# Designing a minibinder against an ESAT-6-like protein

The target is an ESAT-6-like protein from Streptosporangiales, possibly a single domain of it. Its site runs along its helices and takes in nearby loop residues.

Target sequence: MSNSLLGGDPAEMQSMAAQFSQQADQVRTTMANLDREAAKVGTAWTGPGAQRFHDAWQSYRAAFQRMAEELNEASRVITTYRGNIESATR

The binder is an 80-residue minibinder that meets the site with two helices.

Starting sequence: SFDDLSPEEQAEYRALESRLRLRALLAEVFAVLDGIEATVDRVRDYLRDVGDAQADEMREALDAIAGHAEEIRGRAERLQ

The two are predicted to dock like this:
């Protein structure tokens, strides 16, 4: 009956949850790409730019991993919230 | 061809190639961060004026994502 949940509907919540889950996958794909490029430093990719990248990636790789985990968690929280609302209105 | 270049020109080509490779990798990072930050903003707008415990939990998750995205962006910008 009601079609408003303070700035969105259940379909919008599902869209946001799906975006976070997809973005977690994108982060993991990007991490895999950066790992591969870092592995080329010293052989196929040389010079000060390559060394700066290698050092920087080693120093904040963990932040990328935590962000992927947090994106998946946010997706689950939104999905649970939508389910609770749907249960309360049935 | 590359082999026809002087040693100095070869070094310049490799330096440029290295910078372009770095820029392409950073562009991918920025695009991912831009998308994430936009989604965080959407959820924050949805939650405006919602005061229950599950909304608070969601805000904490969004803050954690935004904090890591900001850290990654700052480091990536310093590499440019």
């Amino acid at each position: 009956m009601s079609n408003s949940l303070l700035g969105g509907d259940p379909a919008e919540m599902q869209s946001m949850a799906a975006q976070f889950s997809q973005q977690a996958d994108q982060v993991r794909t990007t991490m895999a790409n950066l790992d591969r490029e870092a592995a080329k430093v010293g052989t196929a990719w040389t010079g000060p730019g390559a060394q700066r990248f290698h050092d920087a990636w080693q120093s904040y790789r963990a932040a990328f991993q935590r962000m992927a985990e947090e994106l998946n968690e946010a997706s689950r929280v939104i999905t649970t919230y939508r389910g609770n609302i749907e249960s309360a209105t049935r | 061809s590359f082999d026809d270049l002087s040693p100095e020109e070869q070094a310049e080509y490799r330096a440029l190639e290295s910078r372009l490779r770095l820029r392409a990798l950073l562009a991918e990072v920025f695009a991912v961060l831009d998308g994430i930050e936009a989604t965080v903003d959407r959820v924050r707008d949805y939650l405006r004026d919602v005061g229950d415990a599950q909304a608070d939990e969601m805000r904490e998750a969004l803050d954690a994502i935004a904090g890591h995205a900001e850290e990654i962006r700052g480091r990536a910008e310093r590499l440019q």

Every structure and outcome here is computed, and none comes from a laboratory measurement. Mutated residues always belong to the binder, and the residues they touch belong to the target.

## Trial 1

V29 touches target F64, I36 touches Q23, M67 and L71, and R75 contacts S59 and Y60. Would the binder bind better or worse after V29→F, I36→Y and R75→V?

Prediction: Worse, with no reliable pose. The new rings may crowd the interface, but no single mutation can be blamed.

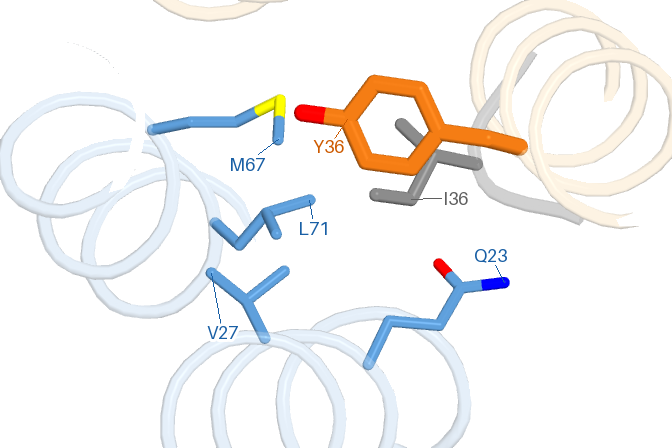
I36→Y is overlaid on the earlier pose, with the old side chain gray, the new one orange and target Q23, M67 and L71 blue. In every panel, a dashed line is a polar contact in that particular model; a bond that most other predictions lack is treated as absent in the text.

## Trial 2

On helix 2, R75 hydrogen-bonds to target S59 and rests against Y60. Were the binder to carry R75→K, how would it fare?

Prediction: Likely worse, with its placement uncertain. Lysine is also positive, so charge alone seems insufficient here.

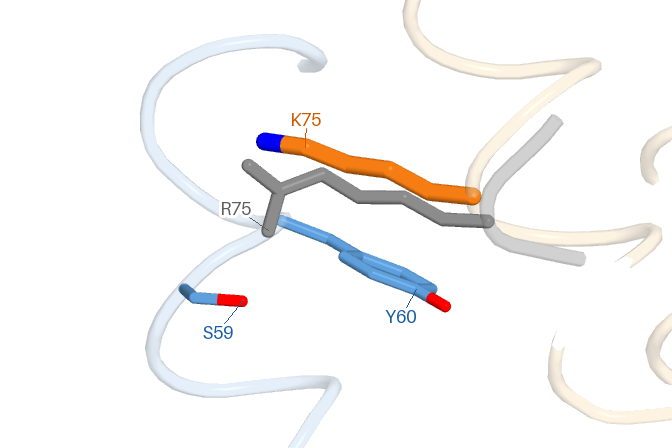
R75→K is shown beside target S59 and Y60.

## Trial 3

R42 contacts target E12, M16 and Q19, Q54 meets Y81 and N84, and I65 touches F20, E70 and L71. Is combining R42→Y, Q54→W and I65→R an upgrade?

Prediction: No, a downgrade, without a dependable pose. Burying arginine among hydrophobic residues is one plausible cost.

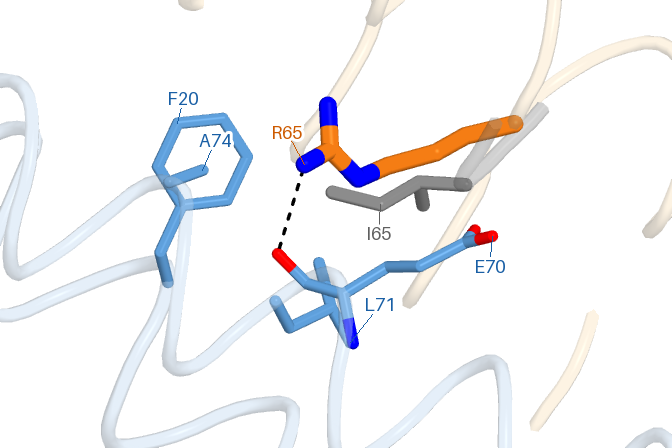
I65→R appears with target F20, E70 and L71.

## Trial 4

S18 hydrogen-bonds to target W45, Y46 covers G7, G8, M13 and M16, and Q54 meets Y81 and N84. Do S18→A, Y46→K and Q54→E make the binder stick better?

Prediction: No, they make binding worse. The new contacts are uncertain, though losing the ring at 46 may hurt.

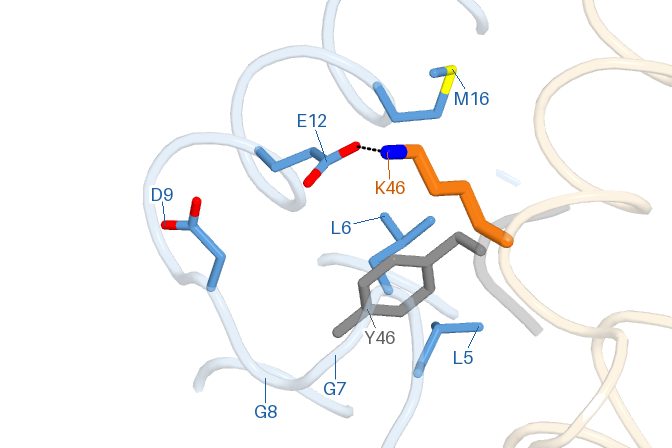
Y46→K is drawn near target G7, G8 and M16.

## Trial 5

V40 touches target F20, A64 touches E70, and E71 grazes A63. Do V40→A, A64→E and E71→S strengthen or weaken binding?

Prediction: They weaken it, and the pose is unresolved. Alanine may leave a gap beside target F20, while the new glutamate could repel target E70.

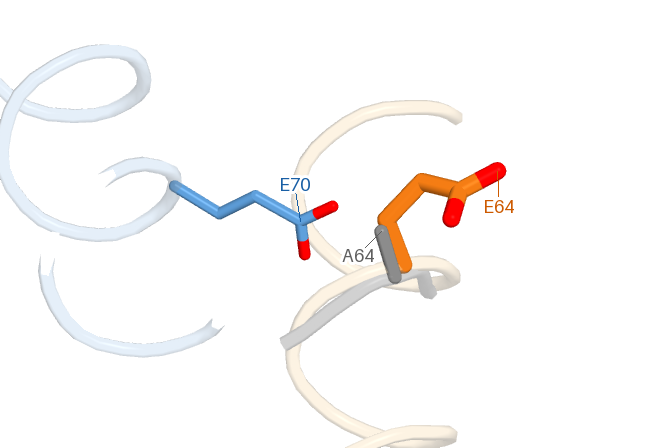
A64→E is shown next to target E70.

## Trial 6

A15 has no steady partner, while Y46 covers target G7, G8, M13 and M16. Is A15→E with Y46→F an upgrade over the best design so far?

Prediction: No, it's a downgrade. There are no trustworthy contacts to explain why.

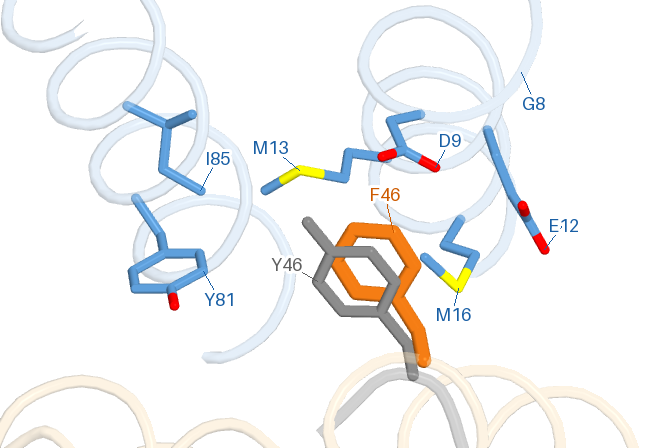
Y46→F appears with target G8, M13 and M16.

## Trial 7

V43 sits against target M16 and F20, and A76 brushes Y60. Would binding be better or worse after V43→L and A76→R?

Prediction: Worse, apparently, with no clear pose. Either larger side chain might be hard to accommodate.

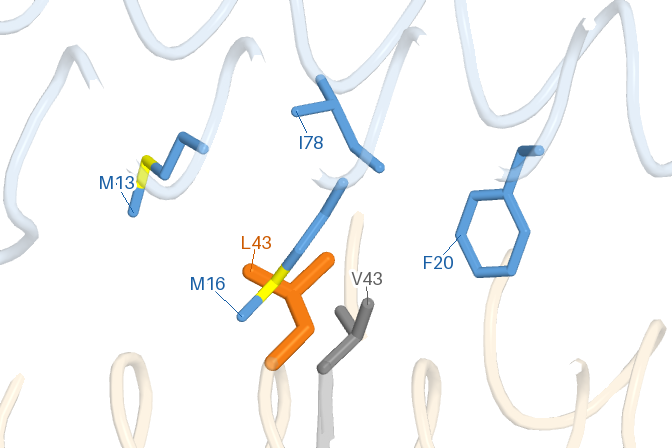
V43→L is drawn beside target M16 and F20.

## Trial 8

On helix 1, V29 meets target F64, and I36 meets Q23, M67 and L71. How would a binder carrying V29→A and I36→R fare?

Prediction: Likely worse, and it cannot be placed reliably. Trimming one hydrophobic side chain and replacing another with a charge probably suits this oily stretch poorly.

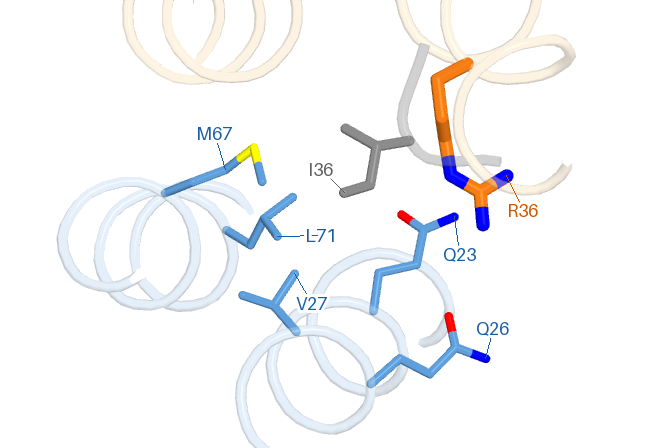
I36→R is overlaid on the earlier pose near target Q23, M67 and L71.

## Trial 9

A61, on helix 2, has no consistent target contact. Is A61→D an upgrade?

Prediction: No, a downgrade. The pose is doubtful, but nearby target E70 and E73 could repel an aspartate.

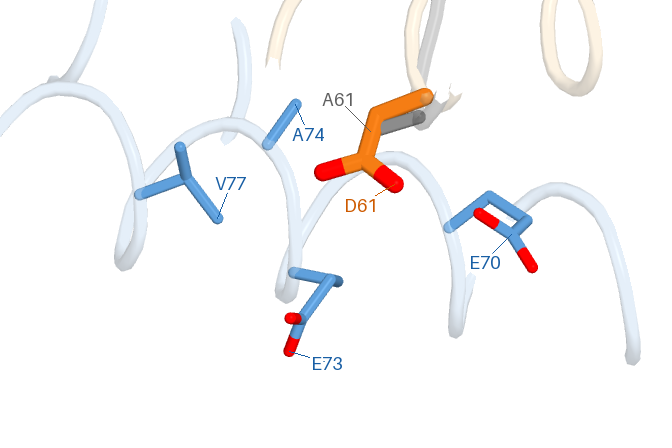
A61→D is shown with target E70, E73 and A74.

## Trial 10

L22 touches target F53, Y46 covers G7, G8, M13 and M16, and L79 meets R52 and A56. Do L22→I, Y46→F and L79→F make the binder stick better?

Prediction: Yes, they improve binding, and all three are carried forward. I22 adds target W45, F79 adds F53, and F46 trades G7 for E12. Binder R42 gains a hydrogen bond to S15, while R75 loses one to S59. Fuller packing against the target's aromatic rings may explain the gain, though no mutation is tested alone.

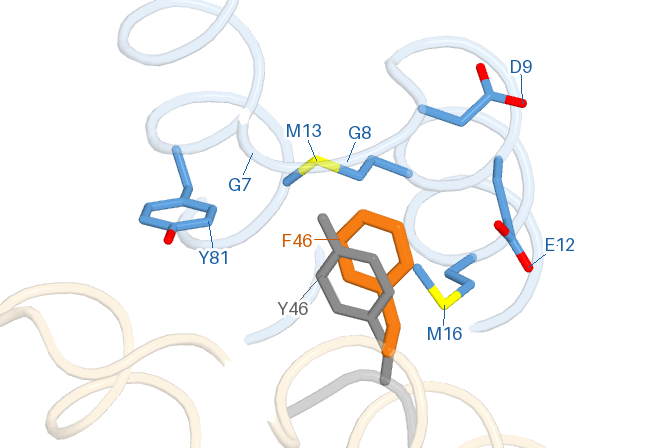
Y46→F appears among target G8, E12, M13 and M16.

## Trial 11

I36 contacts target Q23, M67 and L71, and F79 contacts R52, F53 and A56. Do I36→V and F79→Y strengthen or weaken binding?

Prediction: They weaken it. Y79 adds a hydrogen bond to the backbone of target F53, but V36 loses M67 and binder I65 loses F20. The lost packing may outweigh the new bond.

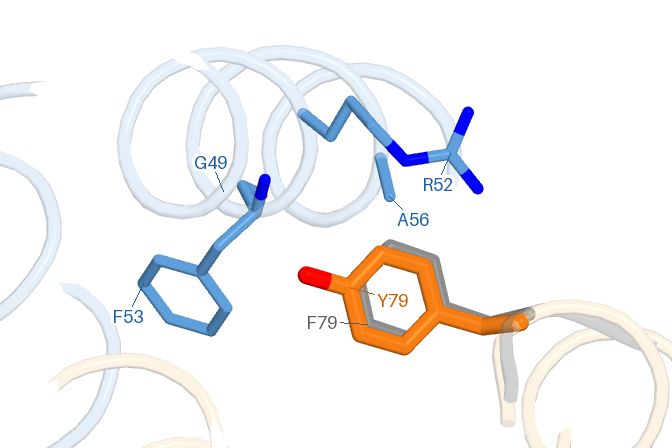
F79→Y is drawn with target R52, F53 and A56.

## Trial 12

S18 hydrogen-bonds to target W45, and F46 covers G8, E12, M13 and M16. Is S18→V with F46→V an upgrade over the best design so far?

Prediction: No, it's a downgrade. V18 touches target K40 and W45 without the hydrogen bond, and V46 keeps only M16. Valine is probably too small to replace the ring.

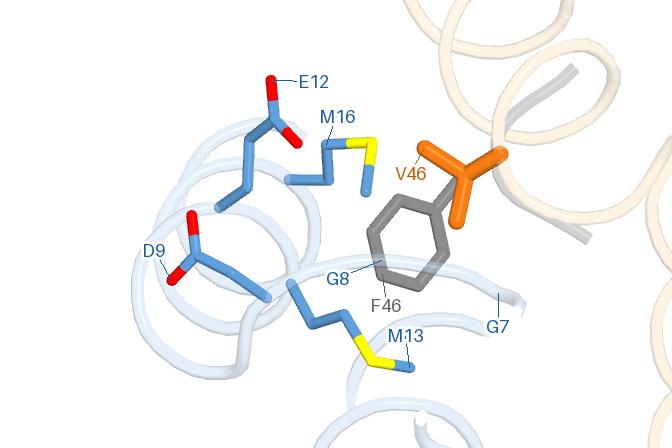
F46→V is shown near target G8, E12, M13 and M16.

## Trial 13

V32 skims target Q26, V27 and T30, H68 contacts R66 and M67, and I72 meets A63, F64 and M67. Would binding be better or worse after V32→Y, H68→E and I72→T?

Prediction: Far worse, with no credible pose. More polar side chains may suit the patch around target M67 badly, and tyrosine may not fit at 32.

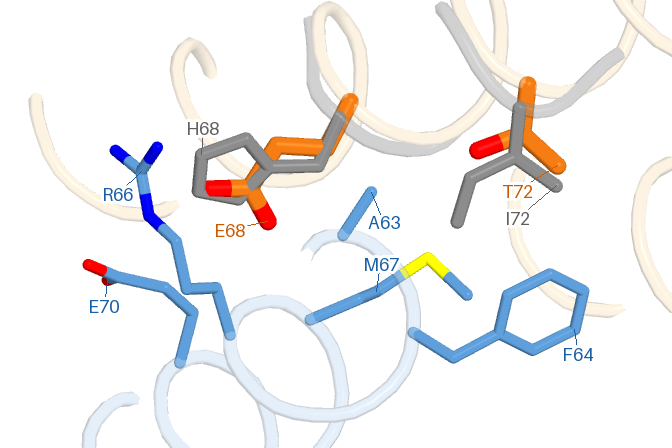
H68→E and I72→T are overlaid on the earlier pose beside target F64, R66 and M67.

## Trial 14

S18 leans on target loop residue W45 and hydrogen-bonds to it. Were the binder to carry S18→R, how would it fare?

Prediction: Likely on par with the best design so far, so the mutation is not kept. R18 still touches target W45 but bonds to the backbone of A44, perhaps an even exchange.

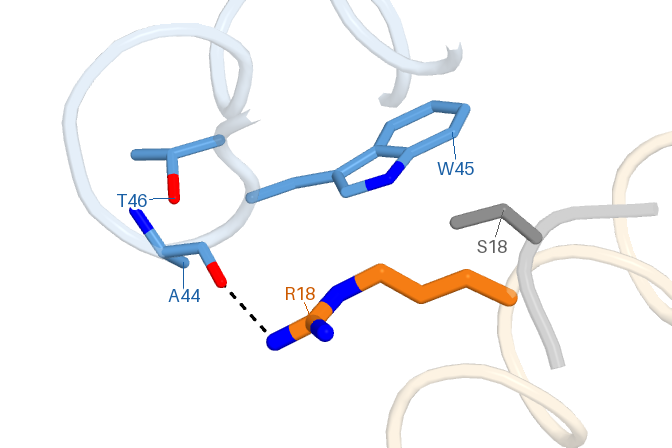
S18→R appears beside target A44, W45 and T46.

## Trial 15

R21 forms a salt bridge with target E37, near K40, and touches W45. Q54 touches target Y81 and hydrogen-bonds to N84. Is R21→D with Q54→D an upgrade?

Prediction: No, a large downgrade, leaving the pose unsettled. Aspartate at 21 probably turns attraction to target E37 into repulsion, and at 54 it may be too short.

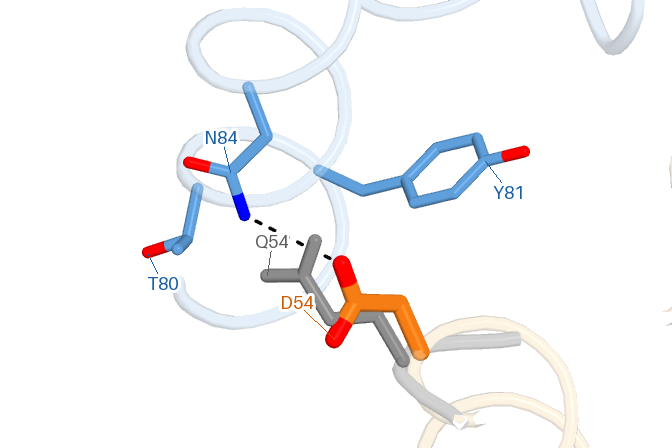
Q54→D is drawn with target T80, Y81 and N84.

## Trial 16

S18 contacts target W45, F46 covers G8, E12, M13 and M16, and I72 meets A63, F64 and M67. Do S18→M, F46→S and I72→Y make the binder stick better?

Prediction: No, they make binding much worse, and no firm pose emerges. Serine may leave the target's methionines uncovered, while tyrosine may overfill position 72.

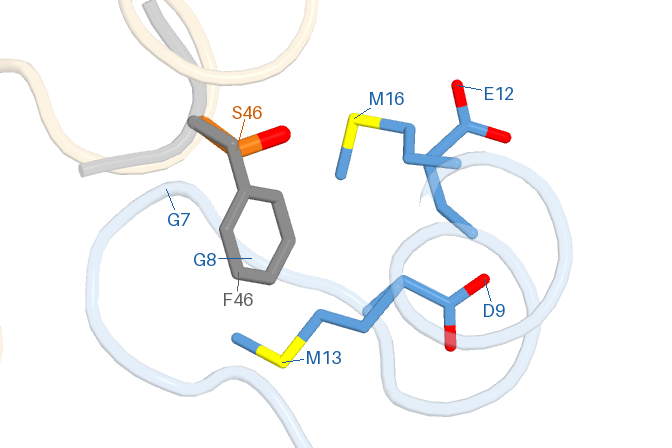
F46→S is shown with target G8, M13 and M16.

## Trial 17

R21 pairs with target E37, R42 hydrogen-bonds to S15 and Q19 and touches M16, and A64 grazes E70. Do R21→K, R42→N and A64→T strengthen or weaken binding?

Prediction: They weaken it greatly. K21 and T64 preserve the old contacts, whereas N42 loses the hydrogen bonds and hardly reaches target M16. That makes position 42 the likeliest cause, though it is not isolated.

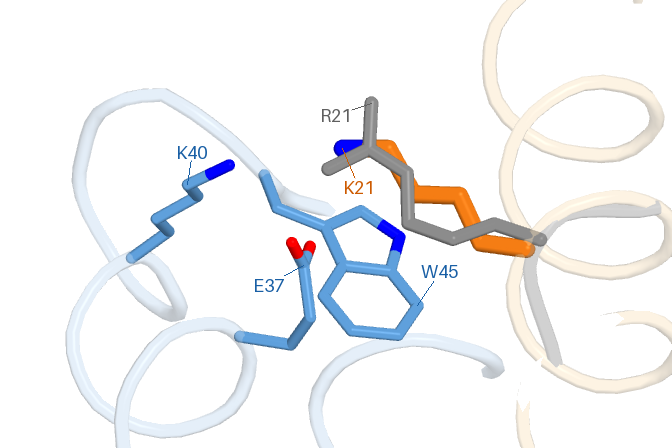
R21→K appears near target E37, K40 and W45.

## Trial 18

R75 hydrogen-bonds to the backbone of target S59 and rests against Y60. Is R75→Y an upgrade over the best design so far?

Prediction: Yes, it's an upgrade, and it is kept. Y75 gives up the hydrogen bond but stays against target Y60. A ring may fit that aromatic neighbor better than flexible, charged arginine or lysine does.

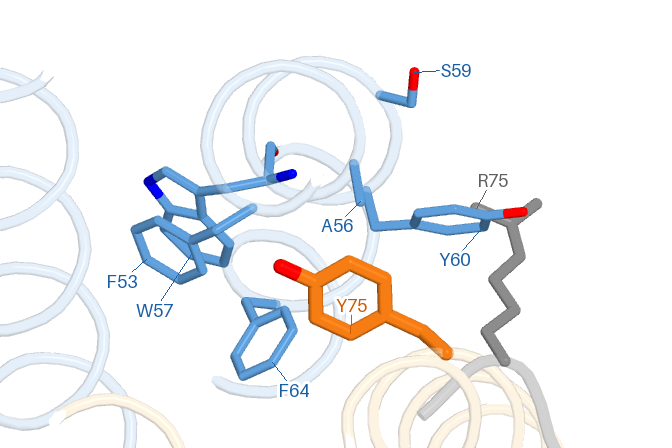
R75→Y is drawn beside target W57, S59 and Y60.

## Trial 19

On helix 2, M58 touches target V77 and I78, and H68 touches R66, M67 and E70. Would the binder bind better or worse after M58→L and H68→Y?

Prediction: Better, and both are kept. The old contacts remain, L58 adds target A74, Y68 adds A63, and binder F46 picks up G8. Broader packing probably helps, though the two mutations' effects cannot be separated.

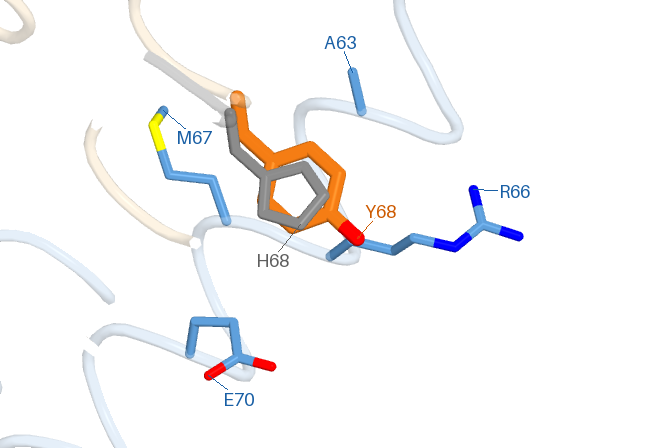
H68→Y is shown with target A63, R66, M67 and E70.

## What this target wants

The best design overall comes from trial 19 and carries L22→I, Y46→F, M58→L, H68→Y, R75→Y and L79→F. It is predicted to bind far better than the starting design, with a confidently modelled interface.

Final sequence: SFDDLSPEEQAEYRALESRLRIRALLAEVFAVLDGIEATVDRVRDFLRDVGDAQADELREALDAIAGYAEEIRGYAERFQ

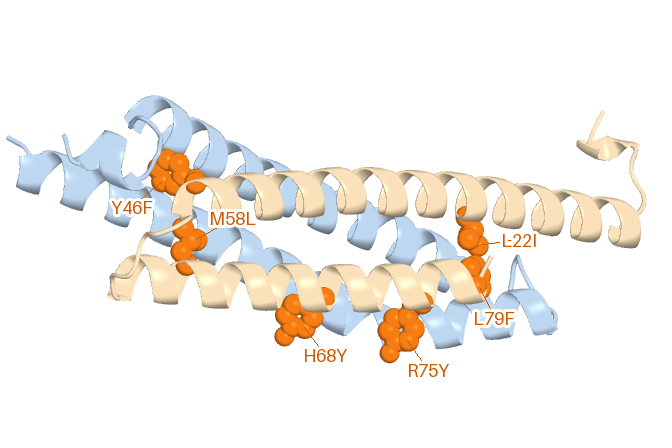
The final complex shows the target in pale blue and the binder in pale orange, with side chains that differ from the start as orange spheres.

The predictions favor an aliphatic core. Binder V29, L33, I36, V40, V43, L62, I65 and I72 cover target M16, F20, F64, M67 and L71. Binder I22 extends this surface to target W45 and F53, and binder L58 extends it to target A74, V77 and I78.

Around that core they favor rings, with binder F46 on target M13, M16 and the adjoining loop, Y68 on R66 and M67, Y75 on Y60, and F79 on F53. Only Y75 shows its benefit in isolation. They also favor keeping binder R21 opposite target E37, R42 near E12, S15 and Q19, and Q54 beside N84. Binder position 18 tolerates serine or arginine.

The predictions disfavor acidic residues facing target E37, E70 or E73, charges or bulky rings in the core, and small side chains at binder positions 42 and 46. Most of these warnings rest on combined mutations, so each remains an inference.